# Substitutions in a nanobody against a Shewanella DUF1579 protein

## The starting design

The starting design was a nanobody (VHH) of 119 residues, modelled against a DUF1579 domain-containing protein from Shewanella. Binding was never measured, and every structure and outcome here is a computed prediction.

Starting nanobody: QLQLVESGGGLVQPGGSLRLSCEASGFTSEYFDFYWYRQAPGKQRELVAFISDDGDTEYADSVKGRFTISRDNAKNTVYLQMNSLRPEDTAIYYCVTKHFWYILSGEYWGKGTPVTVSS

Target sequence: MLNYFKSLILFSAMLFSSMALAEKIALPDFCQALAGSWQGEASRPKGQVKAVQVQGLCSGDRRQLTLSVSEHASHPLSETWWFREGDGEIKLTYFNGVDPDKTLFFTLYREESGFSLLGKGVVQQRPAMIRLSFAPQGDGWLWLQKVQYLDQDDDDYQVYRGIALNPAS

Backbone model:
């Protein structure tokens, strides 16, 4: 777990290279890649590590992907990310069982070895750019949820939360 | 709907005690941090006490040793035991929950419960 966050600092040069090679794409390839049953750990940079199960459901036409995150069999809270193709963008409808549902819009990019979504939102009551990155890791994915706050002159993305996705079974 | 309802405020003499309660509904409290804030007339809101979902606590210096925050997850209730009360503790006390685990989470405030400490 700690290695993921330390590796993020060391990989800033890779982020520049990936951005230079990023291609805007529609949902189908991302949808198909994230379909399946996943398990692993979720953590914040300074916080608890929690075991998670993630179910990715890609519709038959590959125009809708849901990622449902369960934070342990005994934890009733679930978090669902519902990605759909919309008017030239990827629409997210987000559910966490506590807050009113939220709608955000992202642009989806193919990276050299993964995917990223970039969109505007609100994080900790501050306007922000949100970057969701999905990089291959082992037989699965490392999902990083990154934030750049727009109320400061700093262009750094900070990792808000990471989720390791290992094939379940 | 997530709701926070405070109770237990009132009028008390200096040196007295009060126990505030915050009953939460519309969610399970296992993954939520809870805060007590207070706002005295003409002053900014200030943090009084914090309790994490794991039970870790922090206190403002002005109340440390006199106030104790606790939680009962089976009852979805957070408490603030206030001992050795002083006139400067007079304020409206708010129960607040912040869910920092989710990148897209919000912040929720109760309506507040007034506490008056006067001789």

Numbering runs sequentially along each chain, not by an antibody scheme.

CDR3 formed most of the interface. Its I103 and L104 lay against a largely hydrophobic strand surface including target W81, Y94 and V123, while binder W101 sat among target R44, K50, E71 and R161. From CDR1, Y31 reached target K50, H75 and L77, and from CDR2, D53 formed a salt bridge with target K50. Each trial changed the nanobody and was compared with the best design so far.

## Trial 1: G106L

G106L came out ahead in the prediction. This CDR3 glycine had offered only a backbone hydrogen bond to target D99. Leucine kept that bond and laid a side chain against target D99, P100 and K102, probably covering surface that glycine left bare. The substitution was carried forward.

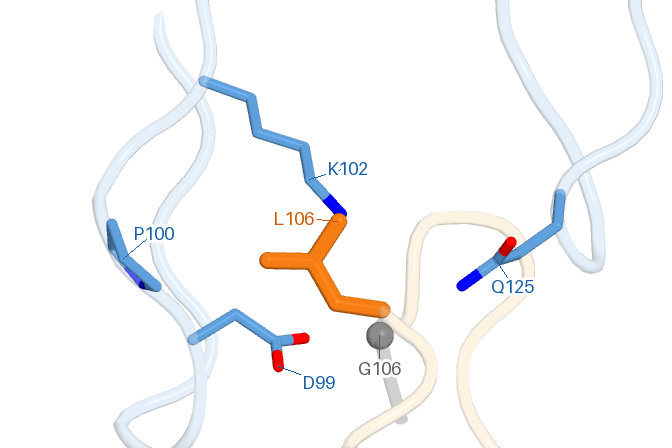
G106L beside target D99, P100 and K102, with the old side chain gray, the new one orange and target residues blue. Dashes in these pictures mark polar contacts in a single prediction; the text follows the consensus of the predictions, so the two can differ.

## Trial 2: Y102F

Y102F left the prediction about level. Phenylalanine preserved this CDR3 position's contacts with target E79 and N96 and its backbone hydrogen bond to target Y160, suggesting that the hydroxyl contributed little. Tyrosine stayed.

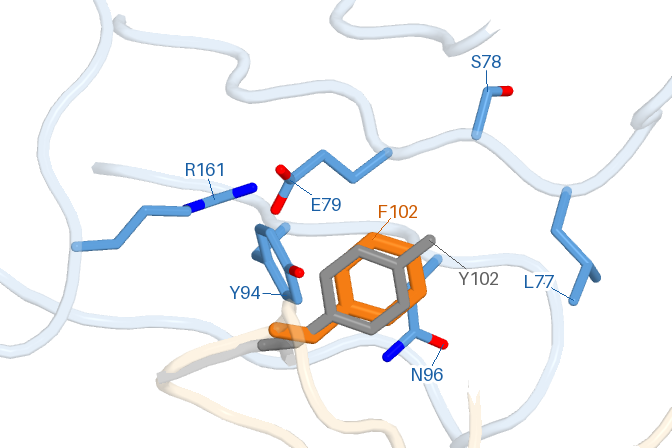
Y102F with target E79, Y94 and N96.

## Trial 3: L104Q

L104Q was strongly disfavored by the calculation. The binder's leucine had rested against target W81, Y94 and L104. The variant could not be placed reliably, so its contacts are unknown, but burying a polar amide among those nonpolar groups would plausibly be costly. Leucine was retained.

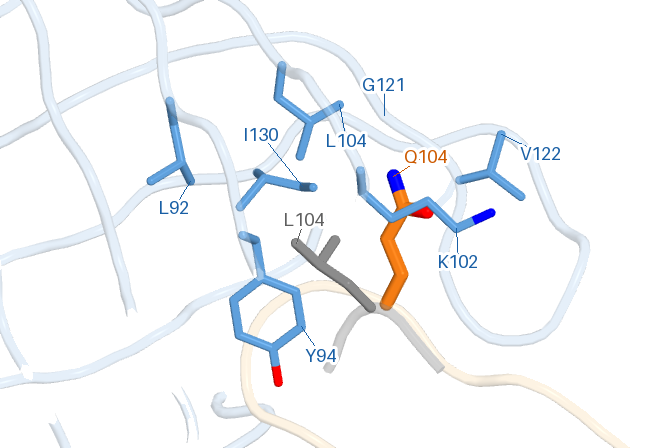
Binder L104Q with target L92, Y94 and L104.

## Trial 4: I103F and E107P

Together, I103F and E107P were predicted to weaken binding. Phenylalanine reached target Y94, I130 and L132 but gave up isoleucine's contacts with target V123 and Y160. Proline lost glutamate's hydrogen bond to target Q125, and binder L104 parted from target W81. The larger ring or the rigid proline may have shifted CDR3, and neither was kept.

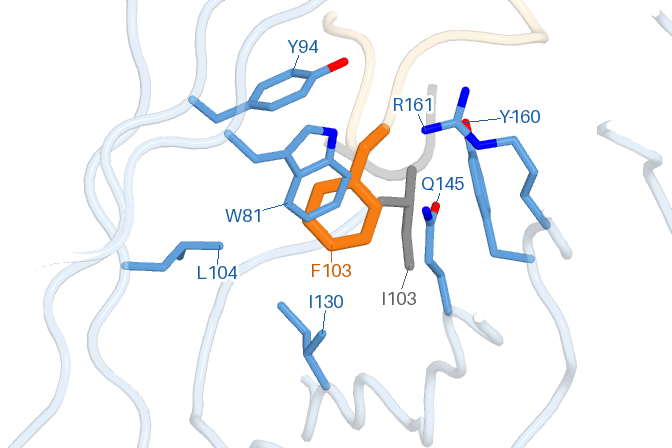
I103F among target W81, Y94, I130 and Y160.

## Trial 5: F100A

The predicted effect of F100A was positive. The ring had leaned on target R44 and Q48, whereas alanine made just a backbone hydrogen bond to R44. Elsewhere, binder D33 and E58 gained salt bridges to target R44 and K46 respectively, and binder K98 hydrogen-bonded to target Y160. Removing bulk from CDR3 may have let these polar partners meet. This became the best design so far.

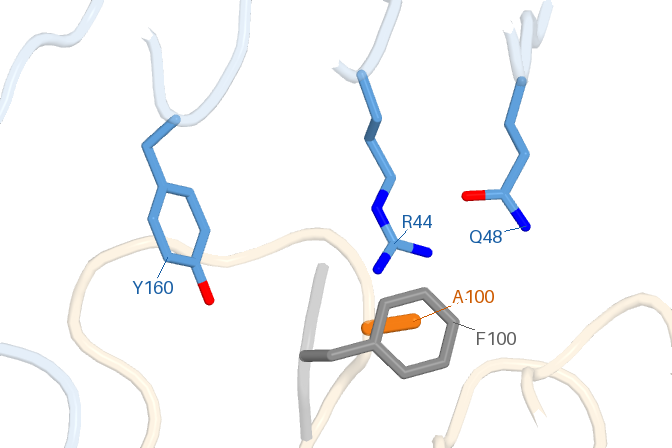
F100A near target R44, Q48 and Y160.

## Trial 6: E107S

The calculation was indifferent to E107S. Glutamate had lain against target Q125, which the shorter serine only grazed, so that contact seemed to matter little. The substitution was not adopted.

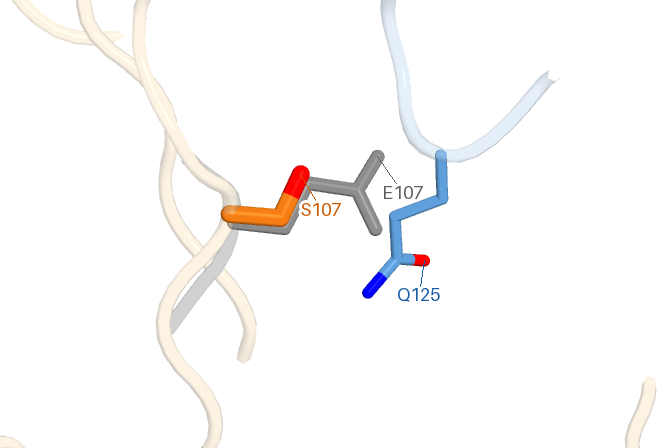
E107S beside target Q125.

## Trial 7: Y31L and Y102V

The pair Y31L and Y102V came out behind in the prediction. In CDR1, leucine stayed against target K50 but traded target E71 and H75 for L77. In CDR3, valine held target E79 and lost N96. Smaller aliphatic groups may cover these surfaces less well than rings, though the cost could not be assigned to either position. Both tyrosines remained.

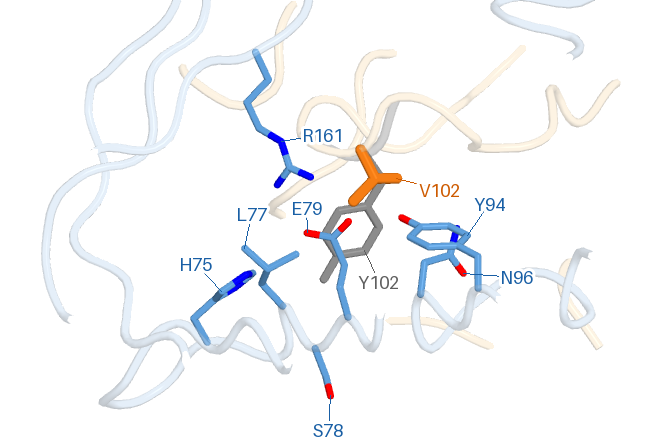
Y102V with target L77, E79 and N96.

## Trial 8: A100I and W101L

A100I with W101L was predicted to weaken binding substantially. Isoleucine kept the backbone hydrogen bond to target R44 and added side-chain contact there. Leucine still met target K50 and R161 but lost tryptophan's reach across target A42, S43, R44, Q48 and V49. The links from binder E58 to target K46 and binder K98 to target Y160 also disappeared. Renewed bulk at 100, a smaller nonpolar group amid charges at 101, or both could have been responsible. The pair was dropped.

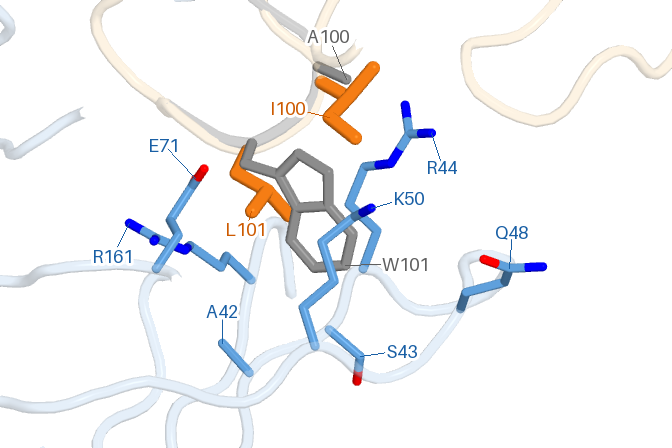
A100I and W101L among target R44, K50 and R161.

## Trial 9: Y102F and L106Q

Combining Y102F and L106Q made no appreciable difference to the prediction. Phenylalanine added contacts with target L77 and S78. Glutamine lost target K102 but kept both the contact and the backbone hydrogen bond with target D99, so position 106 appeared to tolerate a polar side chain. Neither was carried forward.

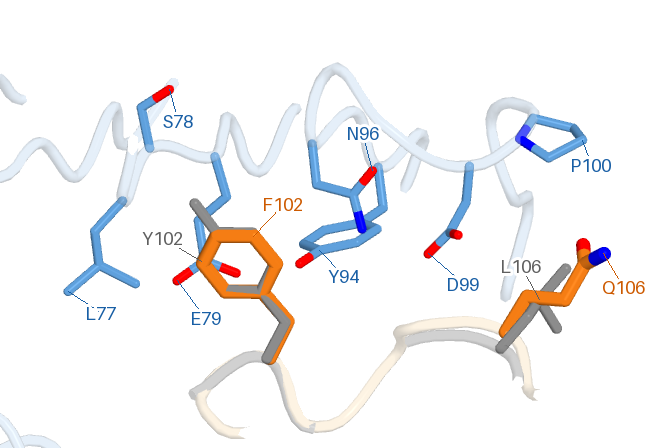
Y102F and L106Q with target L77, E79, N96 and D99.

## Trial 10: E107L

E107L was neither favored nor disfavored by the calculation. Leucine extended the contact with target Q125 to Q124, while binder Y31 lost touch with target H75. The wider coverage of the glutamines brought no net gain, and glutamate stayed.

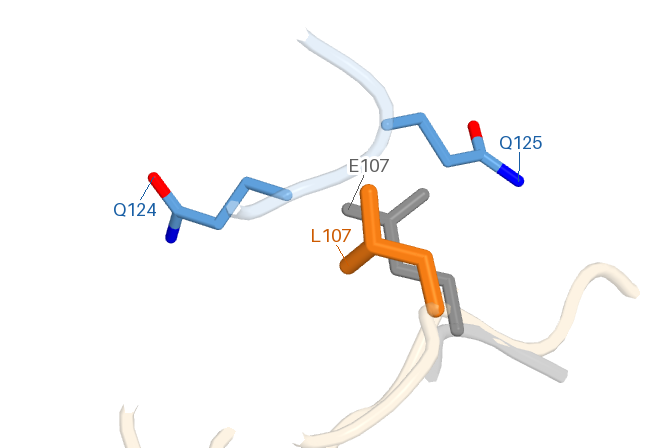
E107L beside target Q124 and Q125.

## Trial 11: S52T

With S52T, the prediction hardly moved. This CDR2 serine had no consistent target partner, and threonine's extra methyl group brought only marginal contact with target Q48. Serine was kept.

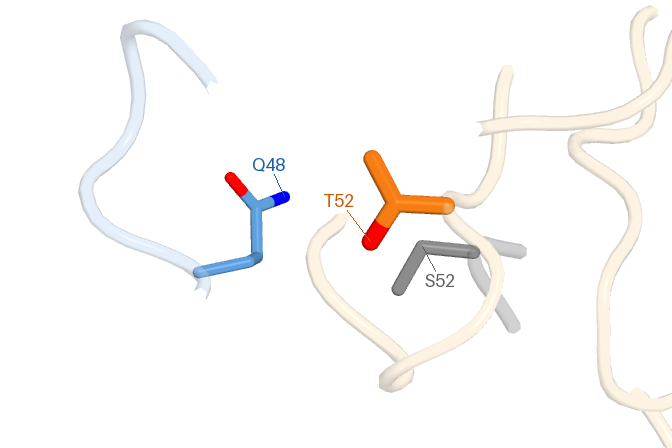
S52T near target Q48.

## Trial 12: L104V

The predicted effect of L104V was neutral. Valine lost contact with target W81 and the backbone hydrogen bond to target K102, yet still nestled against target Y94, K102 and L104. Set beside the glutamine result, this suggested that nonpolar character mattered more than exact length. Leucine remained.

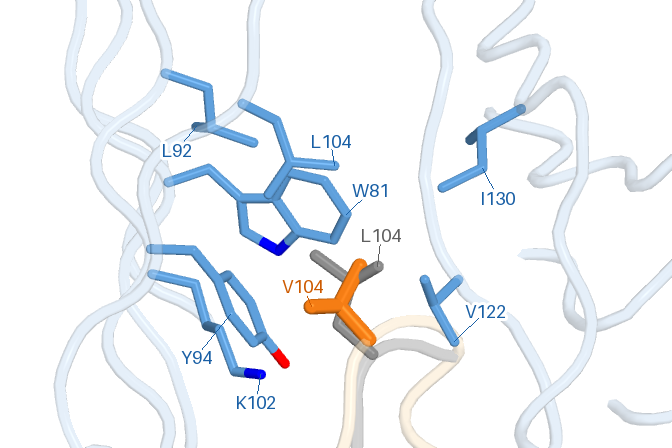
Binder L104V among target W81, Y94, K102 and L104.

## Trial 13: S105N

S105N came out even in the prediction. Serine had only skimmed target N96, D99 and K102. Asparagine's backbone formed a hydrogen bond to target K102 as binder L104 lost its own, which looked more like an exchange than a gain. It was not kept.

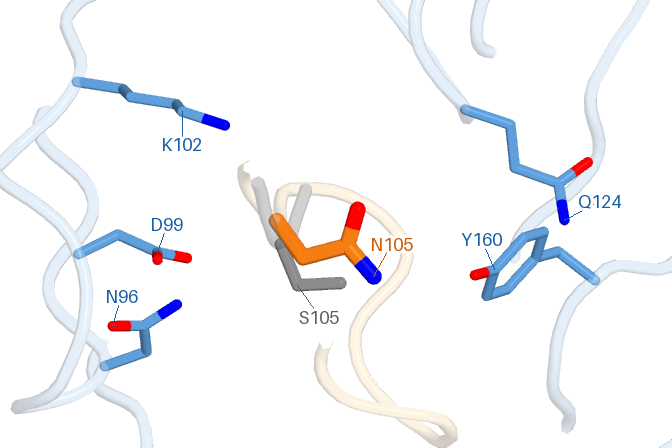
S105N with target N96, D99 and K102.

## Trial 14: D54S

D54S was expected neither to help nor to hurt. Serine settled against target Q48, which the CDR2 aspartate had only brushed. The negative charge seemed dispensable, but the best design so far was unchanged.

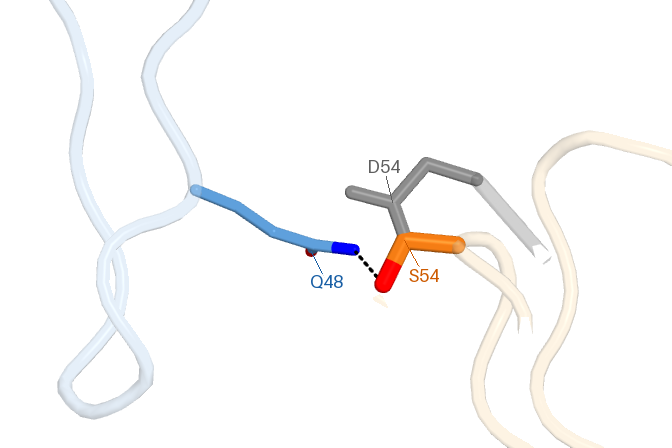
D54S beside target Q48.

## Trial 15: Y102D and E107L

The calculation disfavored Y102D combined with E107L. Aspartate hydrogen-bonded to target Y94 and N96, but lost the ring's contact with target E79 and brought a negative charge close to target D99. Binder I103 also lost target W81. Leucine met target Q125 as glutamate had, and had been neutral alone, so aspartate was the likelier cause, perhaps through repulsion and lost aromatic contact. The pair was set aside.

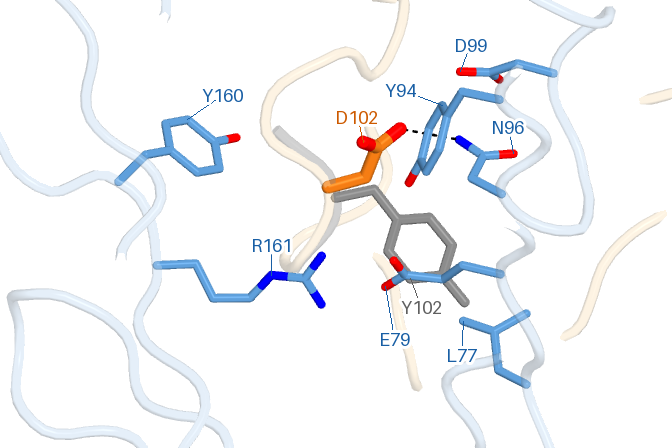
Y102D with target E79, Y94, N96 and D99.

## Trial 16: F32Y and E107L

F32Y together with E107L was predicted to strengthen binding. In CDR1, tyrosine made lighter contact with target V98 than phenylalanine had. Leucine spanned target Q124 and Q125, which gained hydrogen bonds from binder Y35 and W109 respectively. Since E107L alone had been neutral, the gain seemed to need F32Y, by itself or in combination, although the tyrosine's own contacts did not explain it. Both were carried forward.

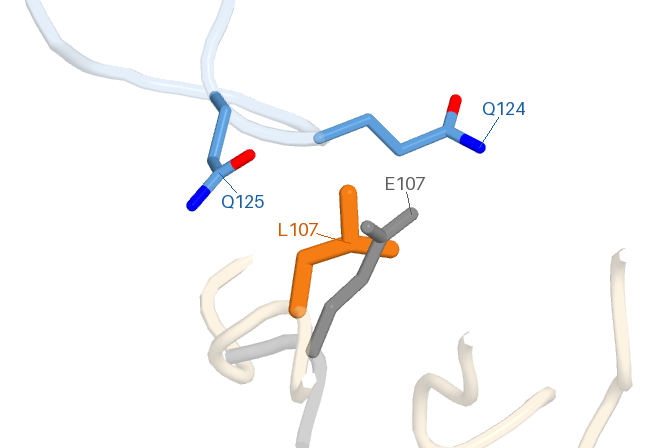
E107L next to target Q124 and Q125.

## Trial 17: W101E

W101E was favored by the calculation. Tryptophan had covered target A42, S43, R44 and K50. Glutamate gave up the first two but formed salt bridges with target K50 and R161, and binder D53 also paired with target K50. Complementing this basic patch apparently outweighed both the lost ring surface and the like charge of nearby target E71. The substitution was kept.

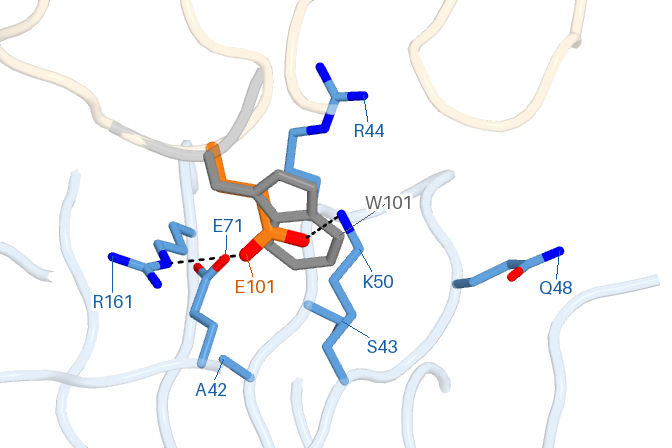
W101E among target R44, K50, E71 and R161.

## Trial 18: I103L

I103L produced essentially no predicted change. Leucine held on to target V123 and Y160 while losing target W81 and Q145, suggesting that a similarly sized aliphatic group could serve despite different branching. Isoleucine stayed.

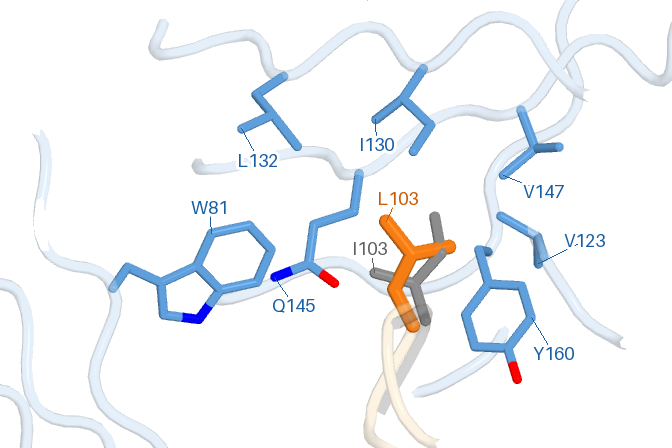
I103L with target W81, V123, Q145 and Y160.

## The final design

The best design overall came from trial 17 and carried F32Y, F100A, W101E, G106L and E107L. It came out far ahead of the start in the prediction, and its interface was modelled with confidence.

Final nanobody: QLQLVESGGGLVQPGGSLRLSCEASGFTSEYYDFYWYRQAPGKQRELVAFISDDGDTEYADSVKGRFTISRDNAKNTVYLQMNSLRPEDTAIYYCVTKHAEYILSLLYWGKGTPVTVSS

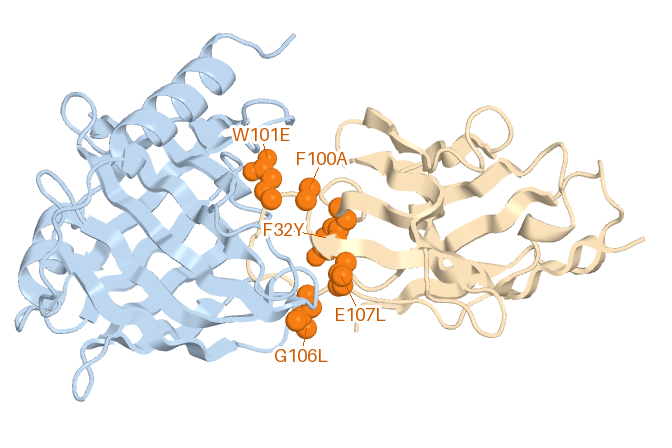
The final complex, with the target pale blue, the binder pale orange and side chains that differ from the start as orange spheres.

## What this target wants from a binder

The predictions favor an interface carried by CDR3, with aliphatic side chains at binder positions 103 and 104 against the surface around target W81, Y94 and V123. Next to these, they favor an aromatic ring at 102, glutamate at 101 to pair with target K50 and R161, and a small residue at 100, which may leave target R44 accessible to binder D33.

Toward the edges, they prefer leucine over glycine at binder position 106, beside target D99, and favor binder Y32 and L107 as a pair. Modest changes at binder positions 52, 54 and 105 made little difference.

The clearest thing to avoid is a polar side chain such as glutamine at binder position 104. The predictions also argue against I100 with L101, F103 with P107, L31 with V102, and an acid at 102 near target D99, though each of these warnings rests on a trial with paired substitutions.